# Substitutions in a nanobody designed against UPF0102 protein HY092_04210

The target was UPF0102 protein HY092_04210 from the Parcubacteria group.

Target sequence: MPSPRQQFGAWAEDAASQFLRQKGYEVLDRHVTSRHGEIDLVAKDHDTIVFVEVKARRNQSFGQAAESVTKTKLKRLRLAIEDYLSKMQWQDREVRIDLVTVEQKKDGAHKVSHLQGISL

Starting nanobody, numbered sequentially like the target: QVQLVESGGGLVQPGGSLRLSCVASGFTLIFPKSNWFRQAPGKEREFVAGVFRASGRTYYADSVKGRFTVSRDDAKNTVYLQMNSLKPEDTGVYYCKRSYGFNGGSLWGQGTQVTVSS

Backbone model:
């Protein structure tokens, strides 16, 4: 049985996938692993391949600093993306990295925030 | 402002070689991938070859594998296309397209003409 932490992560990815589909994206892949790192979701927005980082939170937290990807995580993500594009033979496609945050509220509802084209 | 400038095109006989360059001018940008495209008269622009920055991995259209080699020089902010064993069907305008981030931004050069004929 998956741990409570794994269950919460899976729930967040499901919520993010549903949110993106409702926005008209096609969800192409989930939990893509490589020797360099992991991609949470792969989606398509018209002709653009969108690599999605999913963050799950249980409380409203409004830090003044925008959540940023560290240089080290960005490098690993770029390598994983390059591996994926090579495997799919999509080296000539337009690509984008998005952030989706899924916040579980105390009343059982959830809130999805979507930041397109994070600058990394 | 940042521009991409292709050079190295020209007229060459079948079997000959050319080396194309694509230089980014202006301030230094990080280009996660750099691709070459070509367009023959009356046809759509097609992918030729490219290189990823992070891994250094190169990739090629089937029609040019074994004949063309892409490389880069990050210090000069330049990507190259070495074209060997050229054929008449390689004739066209060659364009450099370089992405500057995974946010969907790209630059195109103005192109350089390659003509392969007797």
């Amino acid at each position: 049985m998956p741990s409570p932490r794994q269950q919460f992560g899976a729930w967040a990815e499901d919520a993010a996938s549903q949110f993106l589909r409702q926005k008209g994206y096609e969800v192409l892949d989930r939990h893509v692993t490589s020797r360099h790192g992991e991609i949470d979701l792969v989606a398509k927005d018209h002709d653009t391949i969108v690599f999605v980082e999913v963050k799950a939170r249980r409380n409203q937290s409004f830090g003044q600093a925008a959540e940023s990807v560290t240089k080290t995580k960005l490098k690993r993500l770029r390598l994983a993306i390059e591996d994926y594009l090579s495997k799919m033979q999509w080296q000539d496609r337009e690509v984008r990295i998005d952030l989706v945050t899924v916040e579980q509220k105390k009343d059982g509802a959830h809130k999805v925030s979507h930041l397109q084209g994070i600058s990394l | 402002q940042v521009q991409l400038v292709e050079s190295g095109g020209g007229l060459v006989q079948p079997g000959g070689s050319l080396r194309l360059s694509c230089v980014a001018s202006g301030f230094t940008l990080i280009f996660p991938k750099s691709n070459w495209f070509r367009q023959a008269p009356g046809k759509e622009r097609e992918f030729v070859a490219g290189v990823f920055r992070a891994s250094g991995r190169t990739y090629y259209a089937d029609s040019v594998k074994g004949r063309f080699t892409v490389s880069r020089d990050d210090a000069k902010n330049t990507v190259y296309l070495q074209m060997n064993s050229l054929k008449p069907e390689d004739t066209g305008v060659y364009y450099c397209k370089r992405s500057y981030g995974f946010n969907g931004g790209s630059l195109w050069g103005q192109g350089t003409q390659v003509t392969v004929s007797s």

All structures and binding changes came from computational modelling rather than measurement.

## 1. Ala54Leu, Ser55Ile, Arg57Thr and Ser106Asp

In the nanobody's CDR2, Ala54 lay against target Leu79, both Ala54 and Ser55 hydrogen-bonded to target Glu82, and Arg57 touched target Ser86. In CDR3, Ser106 hydrogen-bonded to target Glu94. Replacing all four was predicted to impair binding, and no reliable complex emerged. Bulk beside the target helix and an acid facing Glu94 were both plausible causes.

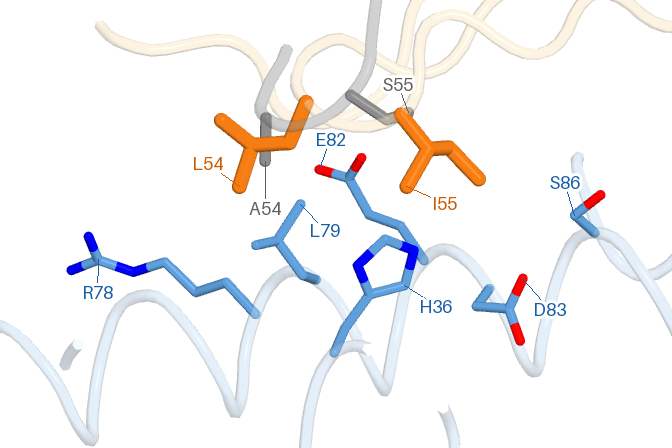
Ala54Leu and Ser55Ile near target Leu79 and Glu82, with old side chains gray, new ones orange and target residues blue. The close-ups each come from a single predicted structure, whose polar contacts are dashed; only those that persist from model to model count as bonds in the text.

## 2. Phe52Tyr, Ser55Leu, Phe102Glu and Asn103Phe

The CDR2 residue Phe52 rested on target Glu82, Leu85 and Gln91, while Ser55 bonded to Glu82. In CDR3, Phe102 covered target Arg78, Ile81, Val95 and Ile97, and Asn103 touched target Gly117. This mutant was expected to be a weaker binder. Its placement was uncertain, but putting a carboxylate on a largely hydrophobic patch may have been costly.

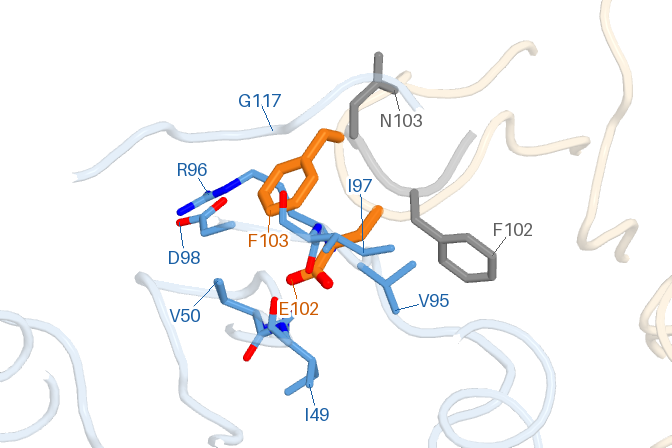
Phe102Glu and Asn103Phe, overlaid on the earlier pose, near target Val95, Ile97 and Gly117.

## 3. Tyr59Ile, Phe102Tyr and Asn103Asp

Tyr59 in CDR2 leaned on target Gln91, Phe102 occupied the hydrophobic patch, and Asn103 met target Gly117. Together, the substitutions were predicted to diminish binding. No dependable geometry was obtained, so the loss of a ring at 59 could not be separated from the added polarity in CDR3.

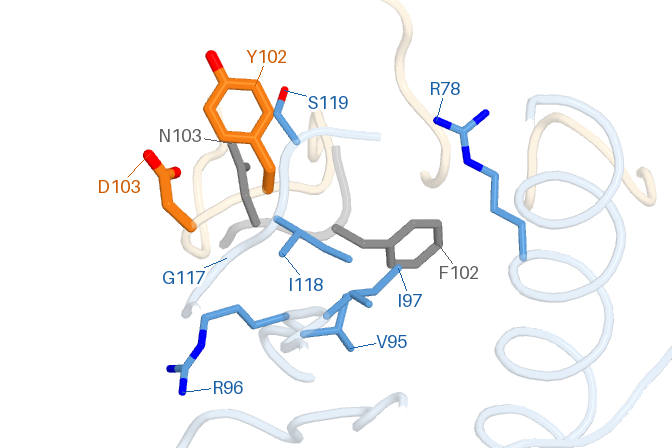
Phe102Tyr and Asn103Asp, overlaid on the earlier pose, near target Arg78, Ile97 and Gly117.

## 4. Lys33Arg, Phe52Tyr, Phe102Asn and Ser106Ala

Lys33 in CDR1 touched target Val95 and hydrogen-bonded to the backbone of target Arg93. Phe52 and Phe102 supplied aromatic packing, and Ser106 bonded to target Glu94. The mutant was predicted to bind more weakly and could not be positioned reliably. Losing the ring at 102 or the hydroxyl at 106 might have contributed.

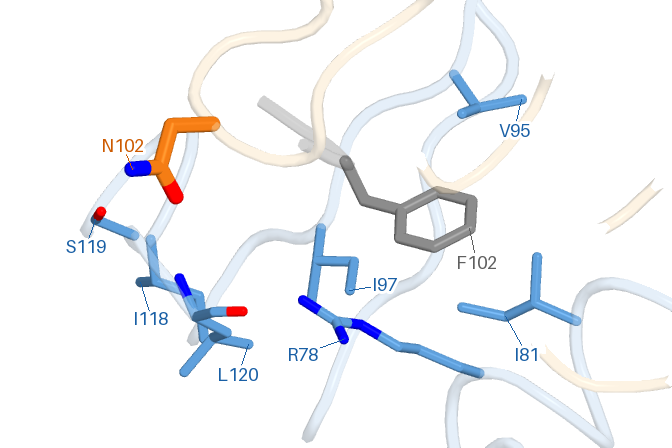
Phe102Asn, overlaid on the earlier pose, near target Ile81, Val95 and Ile97.

## 5. Phe52Ile, Arg53Glu, Ala54Leu and Tyr100Ser

Phe52 and Ala54 sat against the target helix around Glu82, which Arg53 only grazed, while Tyr100 in CDR3 had no lasting contact. This combination was predicted to impair binding. The binding mode was unresolved, though reshaping two close-packed CDR2 residues may have spoiled the fit.

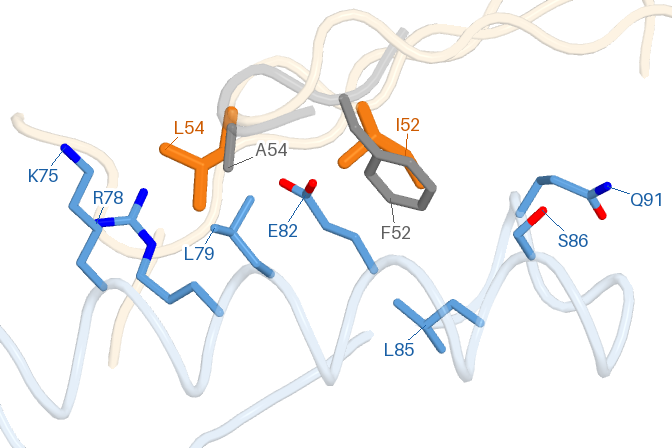
Ala54Leu and Phe52Ile near target Leu79, Glu82 and Leu85.

## 6. Phe52Val

Here only Phe52, which spanned target Glu82, Leu85 and Gln91, was replaced. A weaker binder was expected, and the model settled on no clear arrangement. The short, branched valine probably could not reach across the same surface.

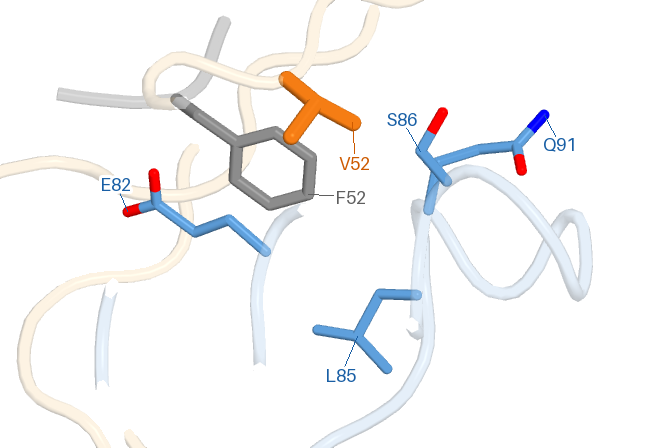
Phe52Val with target Glu82, Leu85, Ser86 and Gln91.

## 7. Lys97Asn

The nanobody's Lys97, at the base of CDR3, formed a salt bridge with target Glu94. Asparagine was predicted to diminish binding, leaving the docking uncertain. A short, neutral side chain presumably suited the acidic loop holding target Asp92 and Glu94 less well.

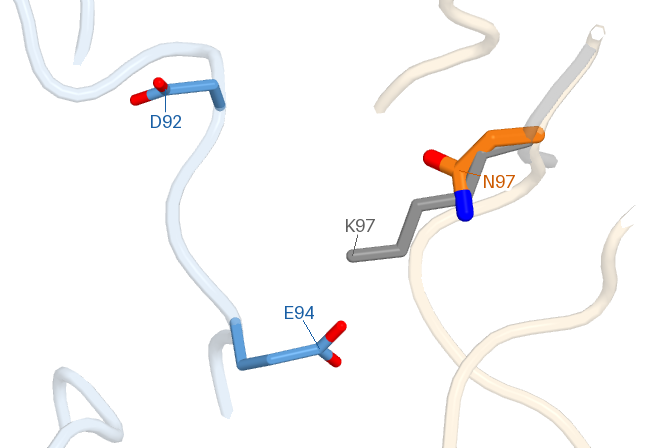
Lys97Asn, overlaid on the earlier pose, with target Asp92 and Glu94.

## 8. Tyr59Phe

This substitution removed the hydroxyl from Tyr59, which lay against target Gln91. Predicted binding was essentially unchanged, and the starting design remained the current lead. Phe59 kept Gln91 and also reached target Ser86, while Phe102 lost touch with target Arg78. The hydroxyl appeared dispensable in this background.

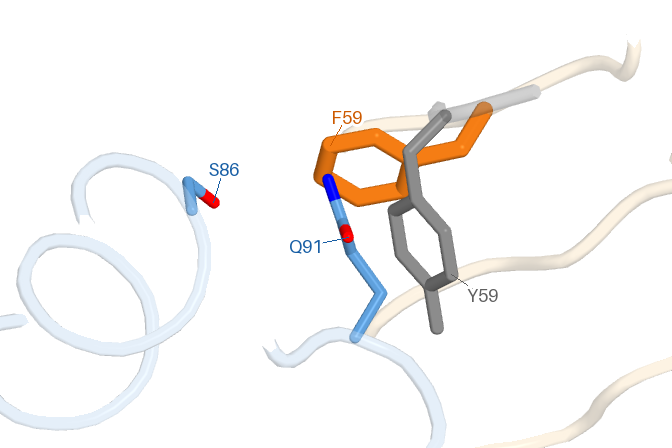
Tyr59Phe with target Ser86 and Gln91.

## 9. Ser106Arg

Ser106 hydrogen-bonded to target Glu94. With arginine in its place, the nanobody was predicted to bind more weakly and had no well-defined position. Although the charge complemented Glu94, the site may have required a compact hydrogen-bond donor.

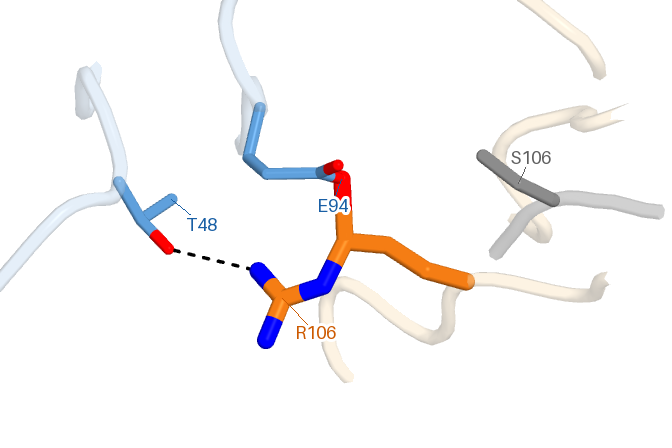
Ser106Arg with target Thr48 and Glu94.

## 10. Ile30Asp, Lys33Asn and Gly101Trp

Neither Ile30 in CDR1 nor Gly101 in CDR3 made a persistent contact, whereas Lys33 engaged target Arg93 and Val95. The three substitutions were predicted to boost binding greatly, and this mutant became the current lead.

Asp30 formed a salt bridge with target Arg78, and Asn33 hydrogen-bonded to the backbone of target Gln91. Trp101 spread over target Ile81, Val95, Arg96 and Ile97, largely taking over from Phe102. Pro32 also gained contact with target Val95, and Lys97 bonded to the backbone of target Asp92, although Arg57 drew near the like-charged target Arg35. A broad indole on the hydrophobic patch, with a charge pair at its edge, offered a likely explanation, but the individual shares were unknown.

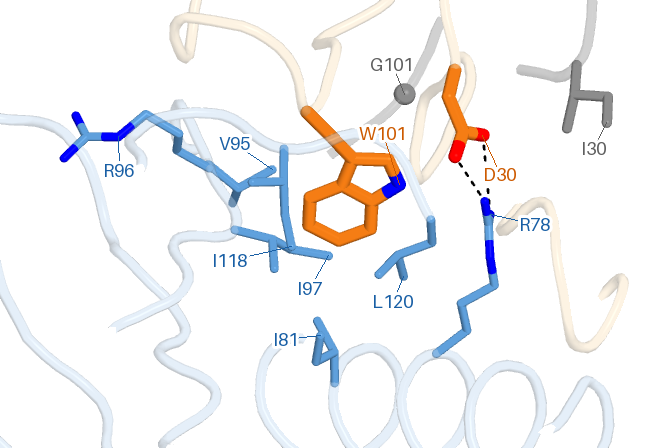
Gly101Trp and Ile30Asp with target Arg78, Ile81, Val95, Arg96 and Ile97.

## 11. Phe52Leu

In the current lead, Phe52 contacted target Glu82, Leu85, Ser86 and Gln91. Leucine was predicted to impair binding severely, and no trustworthy complex was found. With these neighbouring residues, the nanobody apparently depended on the ring's broad coverage.

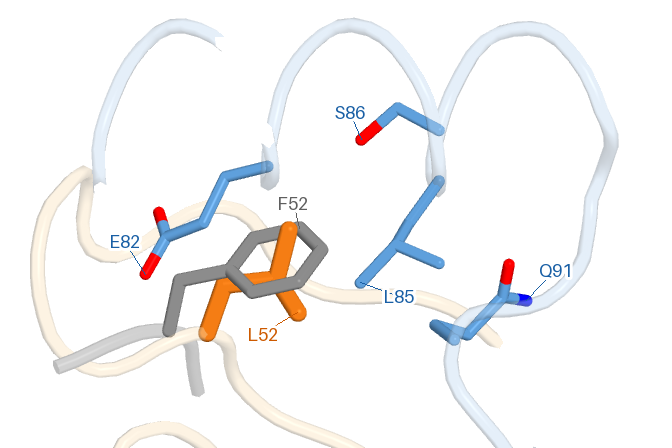
Phe52Leu with target Glu82, Leu85, Ser86 and Gln91.

## 12. Phe31Arg, Phe52Trp and Phe102Tyr

Phe31 in CDR1 skimmed target Arg78, Phe52 held its four contacts, and Phe102 now only brushed target Gly117. The mutant was expected to be a weaker binder. Trp52 retained all four partners, Arg31 and Tyr102 had no stable ones, and Arg53 gained a backbone hydrogen bond to target Glu82. These contacts did not explain the decline.

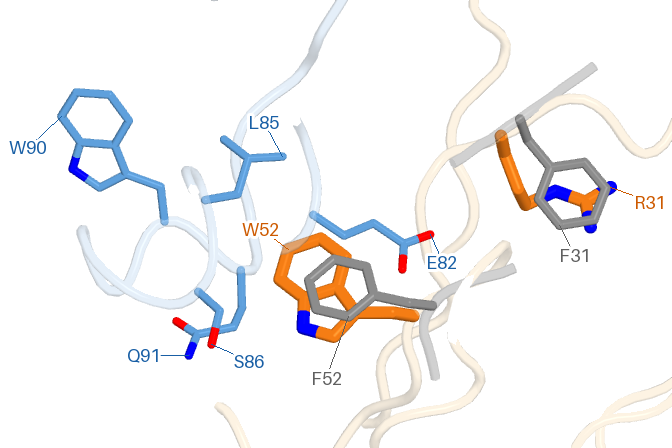
Phe52Trp and Phe31Arg, shown with target Glu82, Leu85, Trp90 and Gln91.

## 13. Asp30Lys

This substitution reversed the charge of Asp30, the partner of target Arg78. It was predicted to diminish binding. Lys30 touched target Leu120 but brought a positive charge close to Arg78, and Trp101 lost target Arg96. Attraction had probably given way to repulsion.

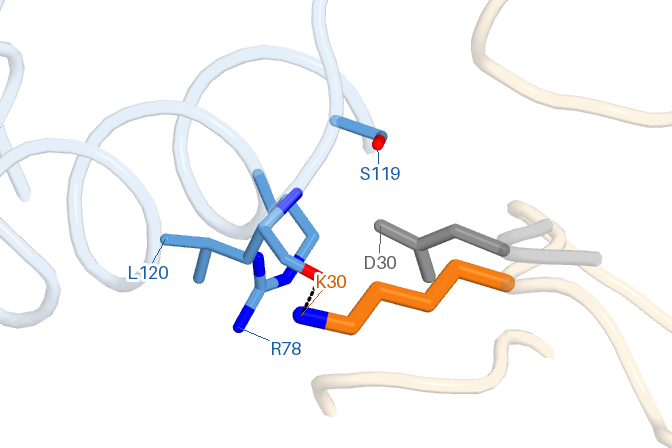
Asp30Lys with target Arg78, Ser119 and Leu120.

## 14. Asp30Phe

Asp30, paired with target Arg78, was next exchanged for a neutral aromatic residue. This mutant was predicted to bind more weakly. Phe30 lay against the arginine, but packing seemed a poor replacement for the salt bridge. Both single substitutions thus pointed to the value of a negative charge here.

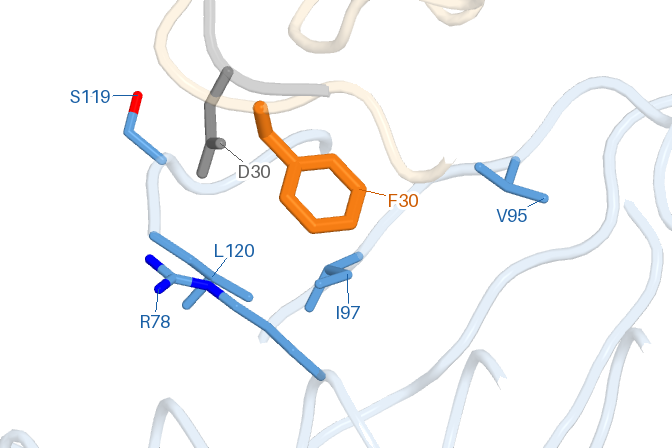
Asp30Phe with target Arg78, Ser119 and Leu120.

## 15. Asn33Asp

Asn33 hydrogen-bonded to the backbone of target Gln91. Aspartate, despite its similar shape, was expected to give a much weaker binder. Asp33 scarcely reached Gln91, and the nanobody's Asn35 also lost its bond to that backbone. A carboxylate cannot donate a hydrogen bond to a carbonyl, and the nearby acidic residues of the target may have repelled it.

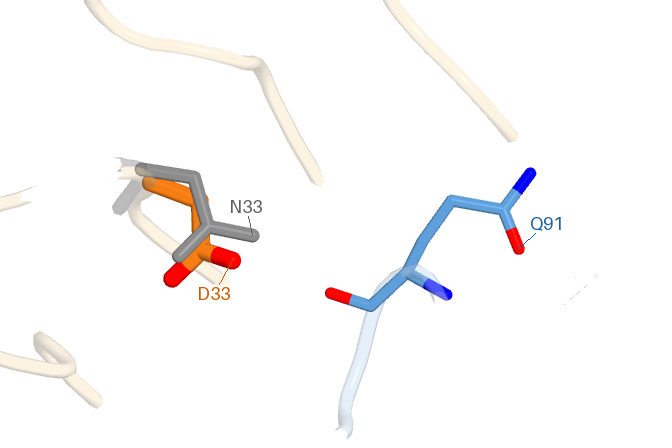
Asn33Asp with target Gln91.

## 16. Ala54Pro, Asn103His, Gly104Asp and Ser106Arg

Ala54 touched target Leu79 and bonded through its backbone to target Glu82. Asn103 and Gly104 made glancing contacts around target Arg96, and Ser106 bonded to target Glu94. A large loss of binding was predicted, with no credible docked structure. Proline lacks the backbone NH that Glu82 would accept, and Ser106Arg had already fared poorly alone, so several causes were possible.

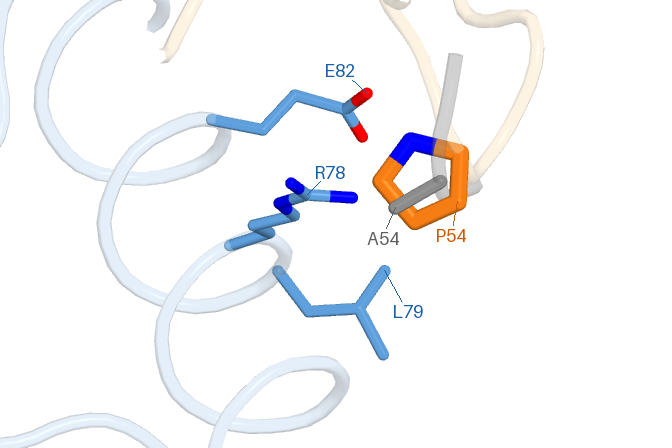
Ala54Pro with target Arg78, Leu79 and Glu82.

## 17. Gly105Lys

Gly105 in CDR3 lay at the fringe of target Glu94. Lysine was predicted to improve binding, making this mutant the current lead. Lys105 itself still made only marginal contact. Ser106, however, gained a backbone hydrogen bond to Glu94, and Arg57 moved away from target Arg35, while Lys97 lost its salt bridge with Glu94. The benefit may have been indirect, arising from loop conformation or from extra positive charge near an acidic surface.

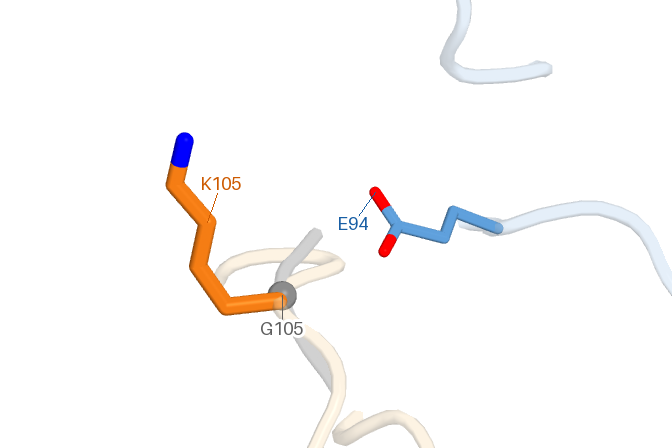
Gly105Lys with target Glu94.

## 18. Pro32Ala, Phe52Leu, Arg53Glu and Tyr100Ser

Pro32 rested on target Val95, and Phe52 on target Glu82, Leu85 and Gln91. Arg53 and Tyr100 only grazed Glu82 and Val95, respectively. The mutant was predicted to bind more tightly and took over as the current lead.

Ala32 and Ser100 made only faint contacts, Leu52 kept Glu82 and Gln91, and Glu53 bonded to Glu82 through its backbone. Elsewhere, Asp30 gained target Ser119 and a hydrogen bond to the backbone of target Leu120, and Asn33 gained target Asp92. Asn35 lost its bond to target Gln91, and Ala54 left target Leu79. Since Phe52Leu alone had been predicted to be very damaging, the accompanying changes may have let the loops settle differently around leucine. No single substitution could be credited.

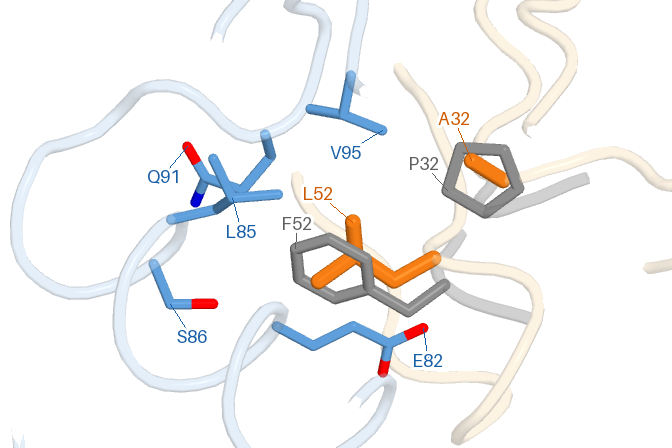
Phe52Leu and Pro32Ala with target Glu82, Leu85, Gln91 and Val95.

## 19. Asp30Ala, Leu52Phe and Arg57Val

Asp30 engaged target Arg78, Ser119 and Leu120, and Leu52 touched target Glu82 and Gln91. Arg57 formed a salt bridge with target Asp83, though it was again close to target Arg35. These substitutions were predicted to impair binding. Phe52 recovered target Leu85 and Ser86, and Lys97 regained its bridge to target Glu94, but Ala30 hardly met Arg78 and Val57 lost contact altogether. Removing the salt bridges at 30 and 57 probably outweighed the gains.

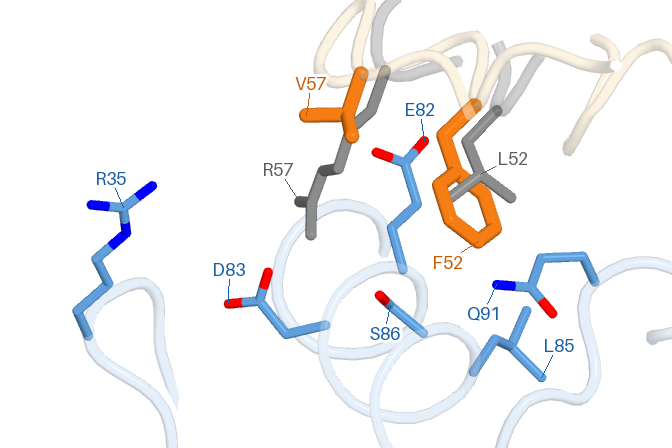
Leu52Phe and Arg57Val with target Arg35, Glu82, Asp83 and Leu85.

## The final design and the target's preferences

Mutant 18 was the best design, with a confidently modelled interface, and was predicted to bind far more tightly than the starting nanobody. It carried Ile30Asp, Pro32Ala, Lys33Asn, Phe52Leu, Arg53Glu, Tyr100Ser, Gly101Trp and Gly105Lys.

Final sequence: QVQLVESGGGLVQPGGSLRLSCVASGFTLDFANSNWFRQAPGKEREFVAGVLEASGRTYYADSVKGRFTVSRDDAKNTVYLQMNSLKPEDTGVYYCKRSSWFNGKSLWGQGTQVTVSS

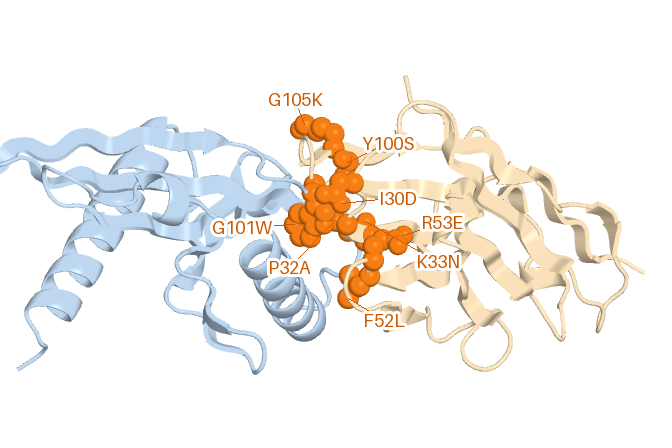
The final complex, with the target pale blue, the nanobody pale orange and side chains that differ from the start as orange spheres.

The predictions favored a large aromatic side chain on the target's Ile81, Val95 and Ile97 patch, supplied by Trp101, although that substitution was never tested alone. Single substitutions more directly supported an acid at nanobody position 30, facing target Arg78, and a neutral hydrogen-bond donor at 33, facing the backbone of target Gln91. Near the target's acidic Asp92 and Glu94, they favored lysine at 97 and 105 and a small serine at 106.

Along the target helix, the favored designs kept compact Ala54 and Ser55 bonded to Glu82, with a hydrophobic residue at 52 whose suitable size depended on its neighbours. Either tyrosine or phenylalanine served at 59 in the starting background. The predictions argued against a positive or neutral replacement for Asp30, an acid at 33, arginine at 106 and shrinking Phe52 in isolation. Less directly, they also disfavored bulk at 54 and 55 and proline at 54.